Designing a nanobody against an NAD(P)H-binding protein

A protein surface made of a strand and a neighboring helix poses two chemical problems. The strand's backbone needs precisely placed hydrogen-bond partners, while the nonpolar side chains around it need cover that fits their shape. Here a nanobody faces such a site on an NAD(P)H-binding protein from Bacteroidota, whose sequence may represent just one domain. All structures and binding outcomes below are computed, and none comes from an experiment.

Target sequence: MKIVITGSLGNISKPLAEELIRKKHAVTIISSKAERHVAIEALGARVAIGTIQDAEFLTETFKGADIVYLMEA

Starting nanobody: QVQLQESGGGLVQAGGSLRLSCAASGNISSFMSMGWYRQAPGKERELVASIITAGITDYADSVKGRFTISRDNAKNTVYLQMNSLKPEDTAVYYCAAAIADILYRGRPPPDSYDYWGQGTQVTVSS

Folding the sequences together gives this model.
Amino acid sequence: MKIVITGSLGNISKPLAEELIRKKHAVTIISSKAERHVAIEALGARVAIGTIQDAEFLTETFKGADIVYLMEA
Amino acid sequence: QVQLQESGGGLVQAGGSLRLSCAASGNISSFMSMGWYRQAPGKERELVASIITAGITDYADSVKGRFTISRDNAKNTVYLQMNSLKPEDTAVYYCAAAIADILYRGRPPPDSYDYWGQGTQVTVSS
């Protein structure tokens, strides 16, 4: 499945992303911090740099997604 | 300890308008998503409108162009402006809220909401 989540790569979002990738889902992680790009890609996820307050960014990021799960960090 | 309180329901003639409000109170200062559901006698509860953190909205096909969901984050309050009301809009309207935005193929699943109001009756006479 194609899944979009928010991710600080902390205690909640990193283990969730790792499990979904292990199950062969296509994971995109939203981060407001461009410096997390390398760490997100190292998990095997795609990165989307932007904020969850930006409707145009989210609309584009959600295209083709089966599941969206956004939480504030 | 979170409570949702609906207001603004009532009796209105077909073609009329009502504005519903849902105020949140308690130990959660904000929600990422809020929405309105309705349930008519003998029918299942159905989504009417939803709004997520970025202000992205979704509507049931039966209300598109007539109803507008909006939100005041400073007041932790969501509104439903209902115009061009029809007798089939008669139902109990429930406010719902969640601490995360959860979408399945663009729509919030019914079980994604953590908190529900007690409902407010809307009756549209012909």

Numbering runs sequentially along each chain, with no antibody scheme. In the starting model, the binder's CDR3 loop lies along target residues D66 to L70, CDR2 sits by the helix carrying target A55 and L58, and CDR1 reaches target L70 to E72. A script picks the changes, always in the binder, and each trial is built on the running best and compared with it.

Q: Binder T53, in CDR2, grazes target I52 and Q53. Binder L103, in CDR3, rests against target F62 and V68 and shares a backbone hydrogen bond with V68. With T53→N and L103→G, does predicted binding go down?

A: Yes, steeply, and no reliable pose emerges. Glycine may make the strand-pairing segment too flexible, though the asparagine could also contribute.

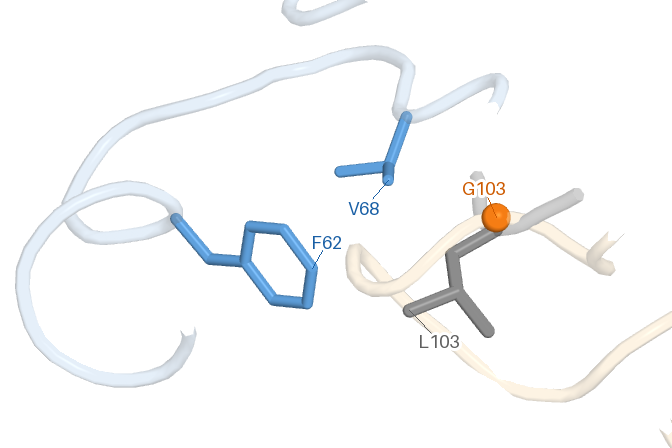
L103→G is laid onto the earlier pose near target F62 and V68, with the old side chain gray, the new residue orange and the target blue. Each close-up shows one of several predicted models, with close polar atoms joined by dashes; the discussion ignores those that don't recur across predictions.

Q: Binder M32, in CDR1, covers target L70, M71 and E72. Binder D101, in CDR3, touches target L70 and pairs with its backbone. What is the expected affinity change for M32→A with D101→Y?

A: A large predicted decrease. Y101 keeps the aspartate's contacts and binder T53 gains a hydrogen bond to target E72, but A32 only brushes target L70 and E72. Losing methionine's nonpolar cover is a plausible cost.

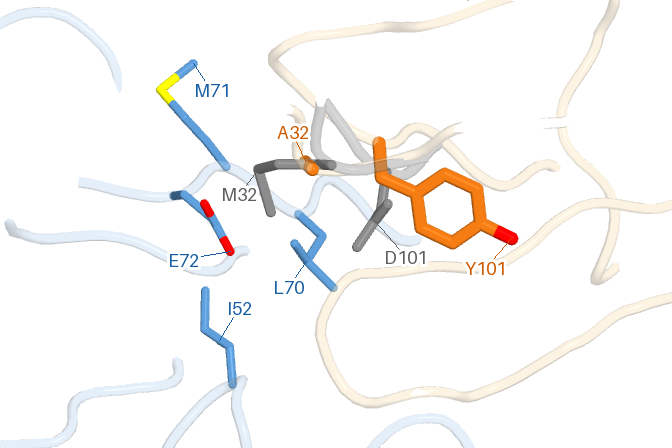
D101→Y and M32→A are shown with target I52, L70, M71 and E72.

Q: Binder T53 makes only light contact, while I56, also in CDR2, leans on target A55 and L58. Binder R105, in CDR3, holds target D66 through a salt bridge and a backbone hydrogen bond. Would T53→H, I56→V and R105→M be preferred over the running best?

A: No, the running best is predicted to bind far better. The variant has no dependable pose. Methionine cannot form the salt bridge and valine has less reach toward the helix, so either may matter.

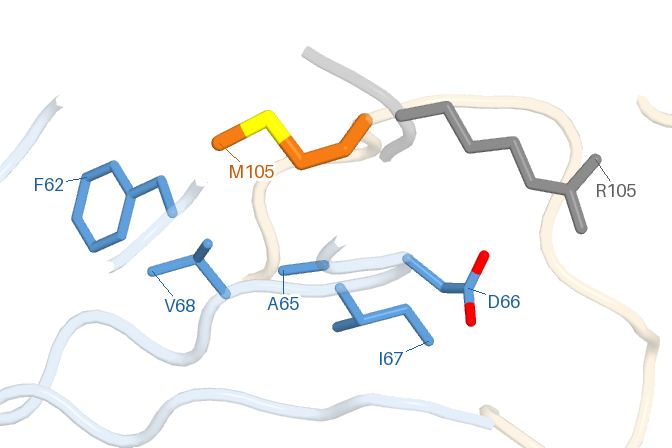
R105→M is shown with target F62 and A65 through V68.

Q: Binder T53 skims target I52 and Q53, L103 sits on target F62 and V68, and R105 pairs with target D66. How is modelled binding affected by T53→S, L103→G and R105→M?

A: Very negatively, with no convincing placement. Loosening CDR3 while removing its charge pair probably weakens its hold on the strand.

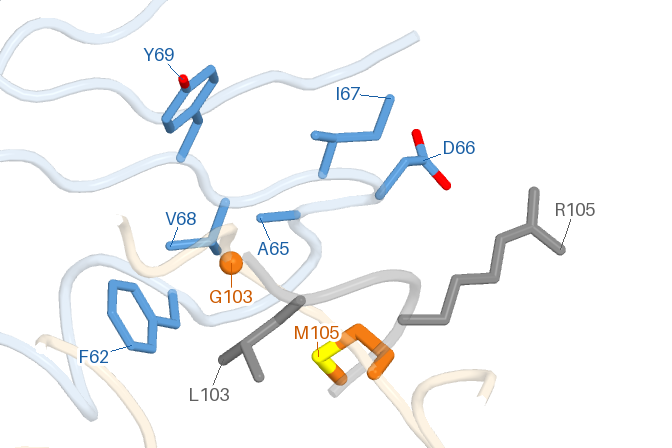
L103→G and R105→M are laid onto the earlier pose beside target F62, D66 and V68.

Q: Binder L103 contacts target F62 and V68, and its neighbor Y104 lightly touches target M1, D66 and I67. Should we expect L103→I and Y104→V to leave binding intact?

A: No, the prediction is much worse, and the pose is uncertain. Both new side chains branch close to the backbone. That usually suits strands, but may fit this stretch poorly.

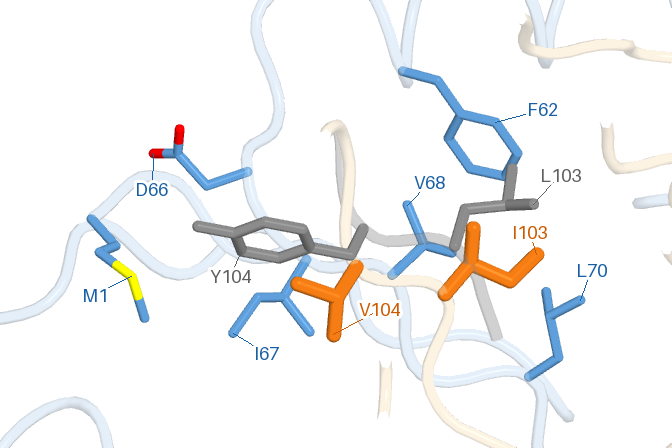
L103→I and Y104→V are shown with target M1, F62, D66, I67, V68 and L70.

Q: Binder D101 and L103 pair with the backbones of target L70 and V68, respectively. Do D101→T and L103→P make a weaker binder in the prediction?

A: Yes, far weaker, without a trustworthy pose. Proline has no backbone NH and restricts the chain's shape, so it is the likelier obstacle to strand pairing.

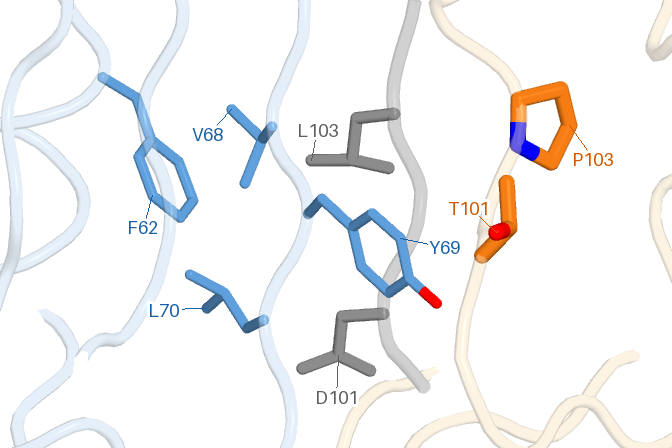
D101→T and L103→P are laid onto the earlier pose by target F62, V68, Y69 and L70.

Q: Binder A54, in CDR2, nestles against target Q53 and A55, while D101 meets target L70. After A54→T and D101→V, does predicted binding fall?

A: Yes, it falls. T54 additionally reaches target I52 and L58, and V101 keeps the backbone bond, but binder L103 loses target F62. The added bulk may shift the binder, so extra contacts need not mean a better fit.

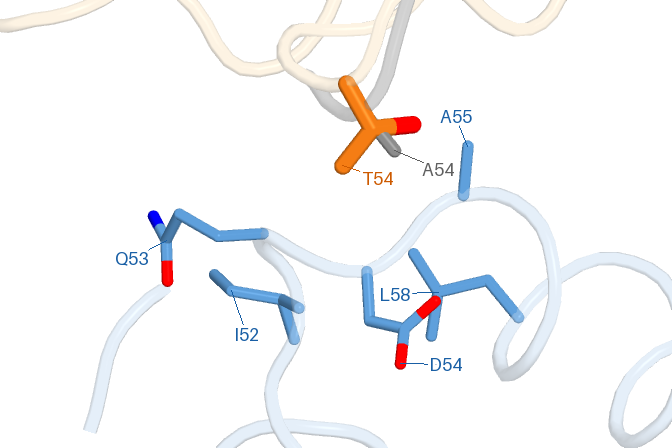
A54→T is shown with target I52 through A55 and L58.

Q: Binder M32 spans target L70 to E72, T53 grazes target I52 and Q53, and D101 pairs with target L70. What affinity change is expected from M32→S, T53→S and D101→Y?

A: A large computed drop. Both serines hydrogen-bond to target E72 and Y101 keeps its backbone bond, but position 32 loses its packing and binder L103 leaves target F62. Exposed polar bonds, which compete with water, probably repay little of that loss.

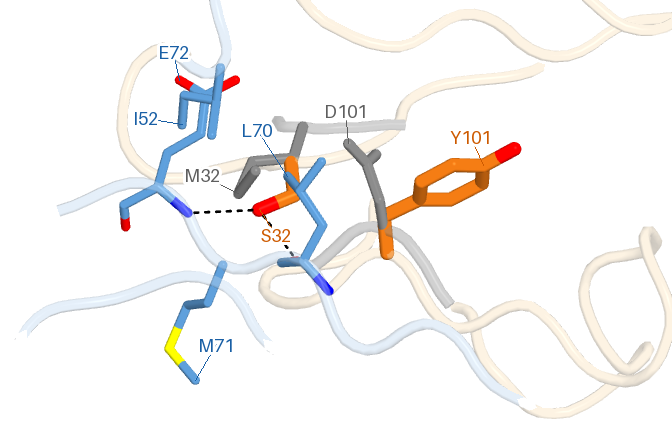
M32→S and D101→Y are shown with target I52, L70, M71 and E72.

Q: Binder A100, in CDR3, lies against target Y69, and R105 bridges to target D66. Would A100→Y with R105→L be favored over the running best?

A: No, its predicted binding is far poorer, and it finds no reliable pose. Leucine removes the charge pair, and tyrosine may be too large for alanine's place.

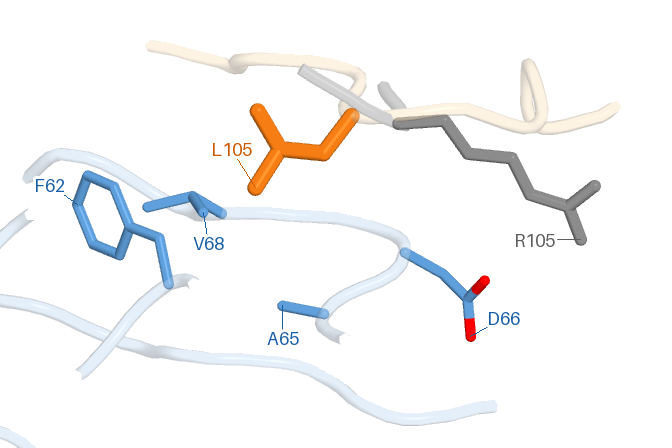
R105→L is shown with target F62, A65, D66 and V68.

Q: Binder T53 brushes target I52 and Q53, D101 touches target L70, and L103 covers target F62 and V68. How do T53→S, D101→Y and L103→S affect modelled binding?

A: Hardly at all, so the starting design remains the running best. S103 keeps its backbone bond but loses leucine's packing. Y101 now covers target V68 as well as L70, binder I56 reaches target F62, and S53 hydrogen-bonds to target Q53, which together may compensate. The earlier steep losses with Y101 both shortened M32, which points suspicion toward that position.

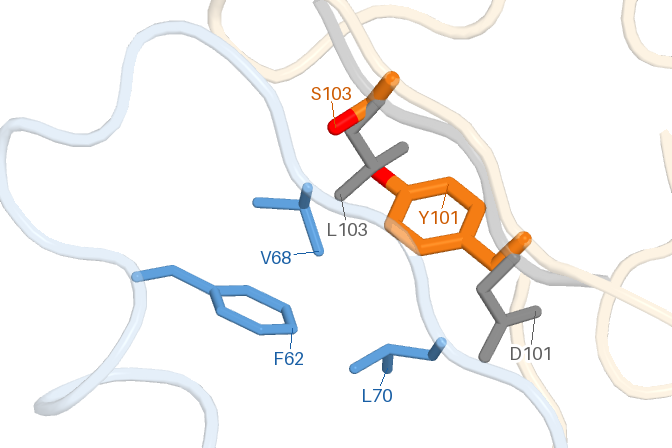
D101→Y and L103→S are shown with target F62, V68 and L70.

Q: Binder M32 rests on target L70 to E72, while A100 and I102, both in CDR3, touch target Y69. Should M32→I, A100→W and I102→M be expected to preserve binding or change it?

A: Change it, greatly for the worse in the prediction, with no credible pose. A large ring at position 100 again accompanies a loss, suggesting crowding, though the other changes cloud that reading.

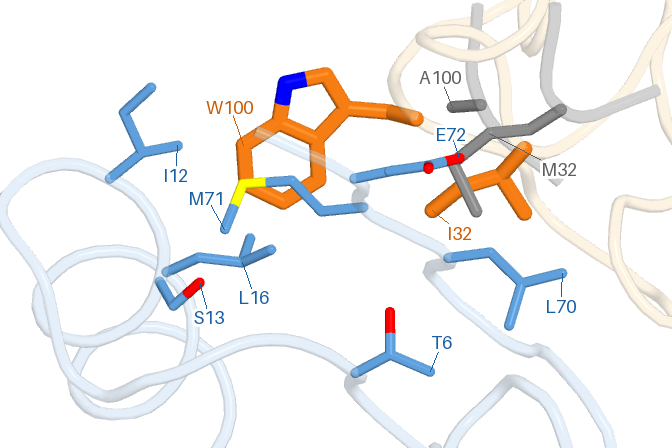
M32→I and A100→W are shown with target T6, I12, S13, L16 and L70 through E72.

Q: Binder M32 and D101 both touch target L70, and L103 contacts target F62 and V68. Is the binder predicted to be weaker with M32→Y, D101→F and L103→N?

A: Yes, much weaker, and its placement is unresolved. Two new rings near target L70 might compete for space, while asparagine offers poor cover for nonpolar neighbors.

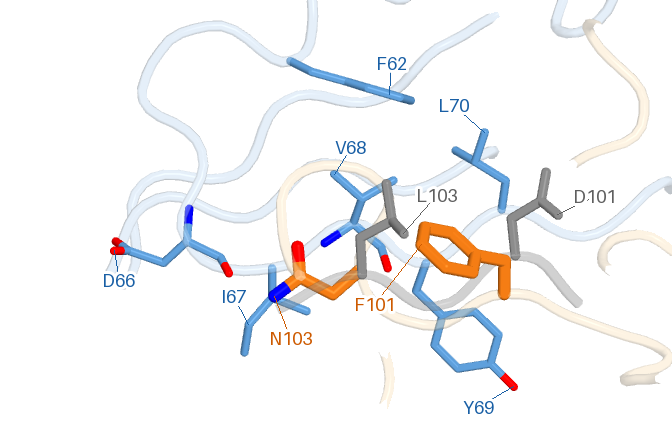
L103→N and D101→F are laid onto the earlier pose near target F62 and D66 through L70.

Q: Binder D101 touches target L70 and bonds to its backbone, and I102 sits on target Y69. With D101→G and I102→F, does predicted binding go down?

A: No, it goes up, and both changes enter the running best. G101 retains the backbone bond, and F102 covers target I67 as well as Y69. Binder M32 gains target I52, binder I52 meets target L70, and binder T53 hydrogen-bonds to the backbone of target I52. Removing a charge beside nonpolar residues may help, as may the broader ring, but their effects cannot be separated.

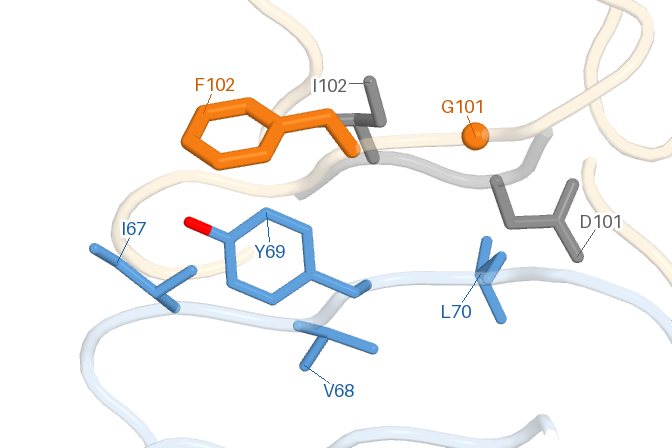
D101→G and I102→F are shown with target I67 through L70.

Q: Binder S30, in CDR1, just reaches target E72, and G101 pairs with the backbone of target L70. What is the expected effect of S30→Y and G101→W on affinity?

A: A large predicted decrease. Y30 makes no lasting contact. W101 keeps the backbone bond and covers target F62 and L70, but binder I52 and T53 lose their recent contacts. The ring may be holding CDR2 away.

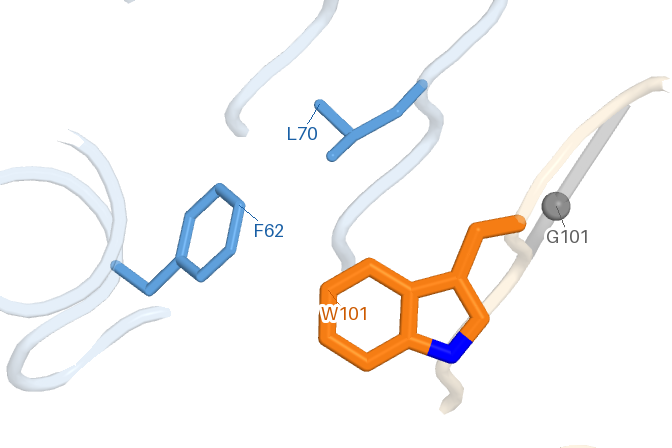
G101→W is shown with target F62 and L70.

Q: Binder G101 bonds to target L70, F102 covers target I67 and Y69, and R105 pairs with target D66. Would G101→P, F102→W and R105→E be preferred over the running best?

A: No, modelled binding is far worse, and no pose is dependable. Proline probably disrupts backbone pairing, and glutamate would put a negative charge beside target D66.

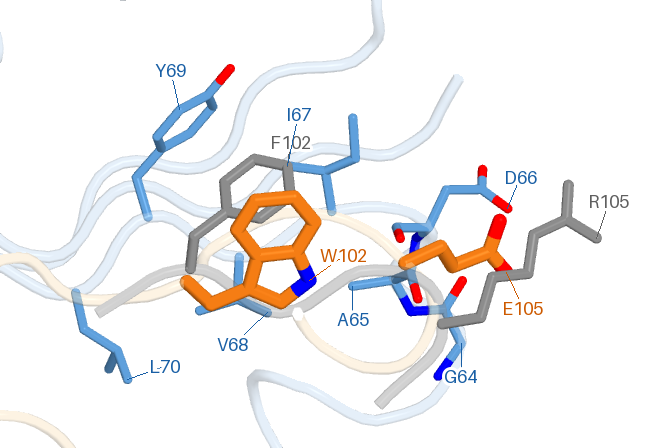
F102→W and R105→E are laid onto the earlier pose along target G64 through L70.

Q: Binder G101 and L103 pair with target L70 and V68, while F102 lies on target I67 and Y69. How does predicted binding respond to G101→L, F102→W and L103→H?

A: It drops sharply. The backbone bonds survive, L101 covers target F62 and L70, and H103 still touches target V68, but W102 loses target I67. Binder I52 and T53 again lose their contacts, suggesting that filling position 101 displaces CDR2 in this design.

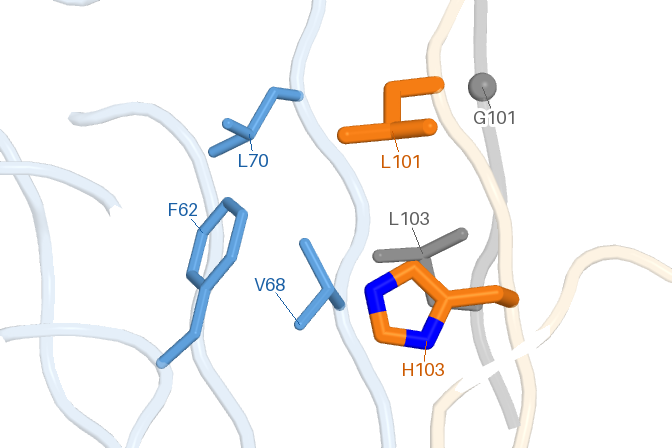
L103→H and G101→L are shown with target F62, V68 and L70.

Q: Binder M32 covers target I52 and L70 to E72, A54 meets target Q53 and A55, and G101 bonds to target L70. Should we expect M32→A, A54→S and G101→K to leave binding intact?

A: No, it is predicted to worsen greatly. A32 has no persistent contact, S54 only skims the target, and K101 keeps just the backbone bond. The same binder I52 and T53 contacts disappear. Lost packing across CDR1 and CDR2 is a likely cause.

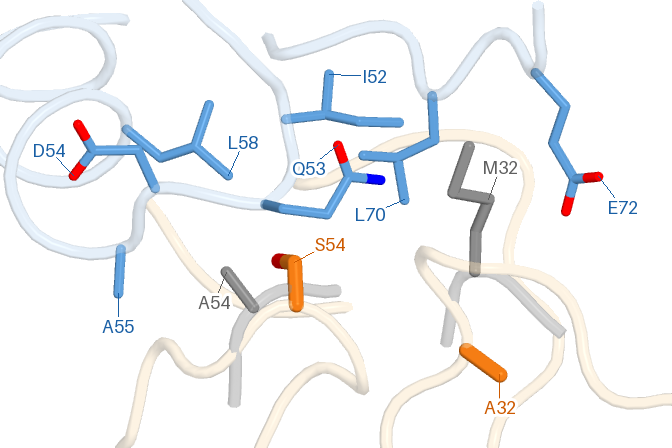
A54→S and M32→A are shown with target I52 through A55, L58, L70 and E72.

Q: Binder M32 covers target I52 and L70 to E72, T53 hydrogen-bonds to the backbone of target I52, and Y104 grazes target D66 and I67. Do M32→L, T53→V and Y104→F weaken predicted binding?

A: No, they strengthen it, and all three join the running best. L32 keeps target L70 to E72, V53 trades the hydrogen bond for packing against target I52, and F104 remains peripheral. Binder A100 gains target M71, while F102 loses target I67. A better nonpolar fit is plausible, though no single change can take the credit.

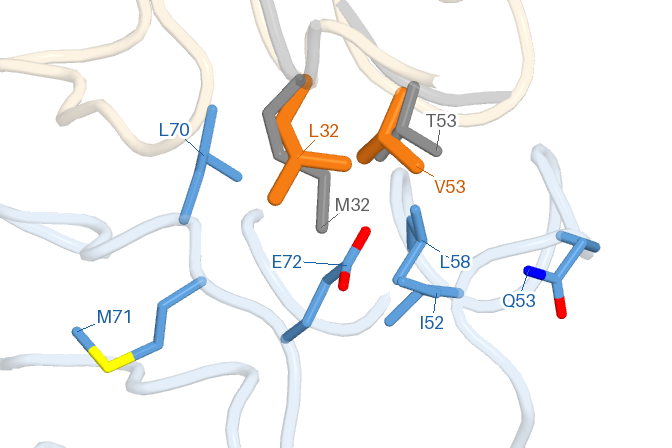
M32→L and T53→V are shown with target I52, Q53, L58 and L70 through E72.

Q: Binder A54 sits against target Q53 and A55, and L103 touches target F62 and V68. After A54→R and L103→M, does predicted binding decline?

A: Yes, by a lot. R54 hydrogen-bonds to target Q53 but loses target A55, while M103 keeps leucine's contacts. Arginine may be too bulky beside the helix, though the contacts do little to explain so large a drop.

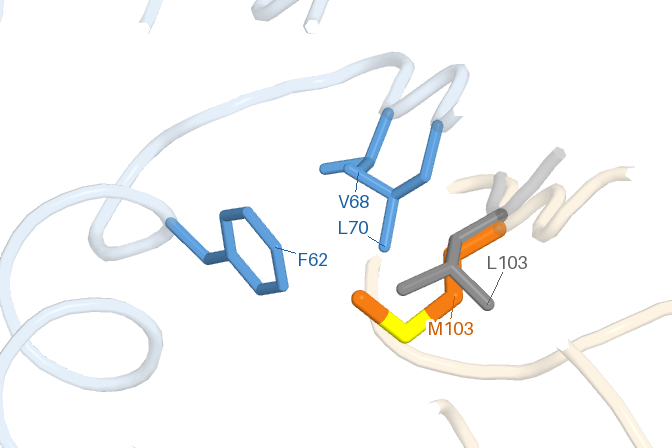
L103→M is shown with target F62, V68 and L70.

The overall best design carries M32→L, T53→V, D101→G, I102→F and Y104→F. It is predicted to bind far better than the start, with a confidently modelled interface.

Final sequence: QVQLQESGGGLVQAGGSLRLSCAASGNISSFLSMGWYRQAPGKERELVASIIVAGITDYADSVKGRFTISRDNAKNTVYLQMNSLKPEDTAVYYCAAAIAGFLFRGRPPPDSYDYWGQGTQVTVSS

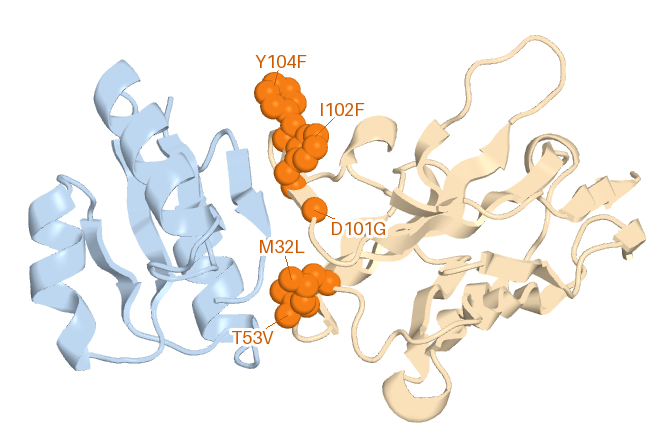
The whole final complex is shown with the target pale blue, the binder pale orange and the side chains that differ from the start as orange spheres.

The predictions favor a CDR3 that pairs with the target's backbone, using binder G101 against target L70, L103 against target V68 and R105 against target D66. They favor a small A100 near target M71, an aromatic F102 on target Y69 and a positive R105 for the salt bridge. Leucine at binder position 103 suits target F62 and V68, although serine is tolerated in one combination.

Around that strand, the favored side chains are nonpolar and modest in size: binder L32 over target L70 to E72, binder I52 on target L70, binder V53 on target I52, and binder A54 and I56 by the helix. Since every trial combines changes, the cautions are inferences. The predictions argue against shrinking binder position 32, enlarging 54 or 100, refilling 101 once G101 and F102 are in place, removing the positive charge at 105, or putting proline in the strand-pairing segment.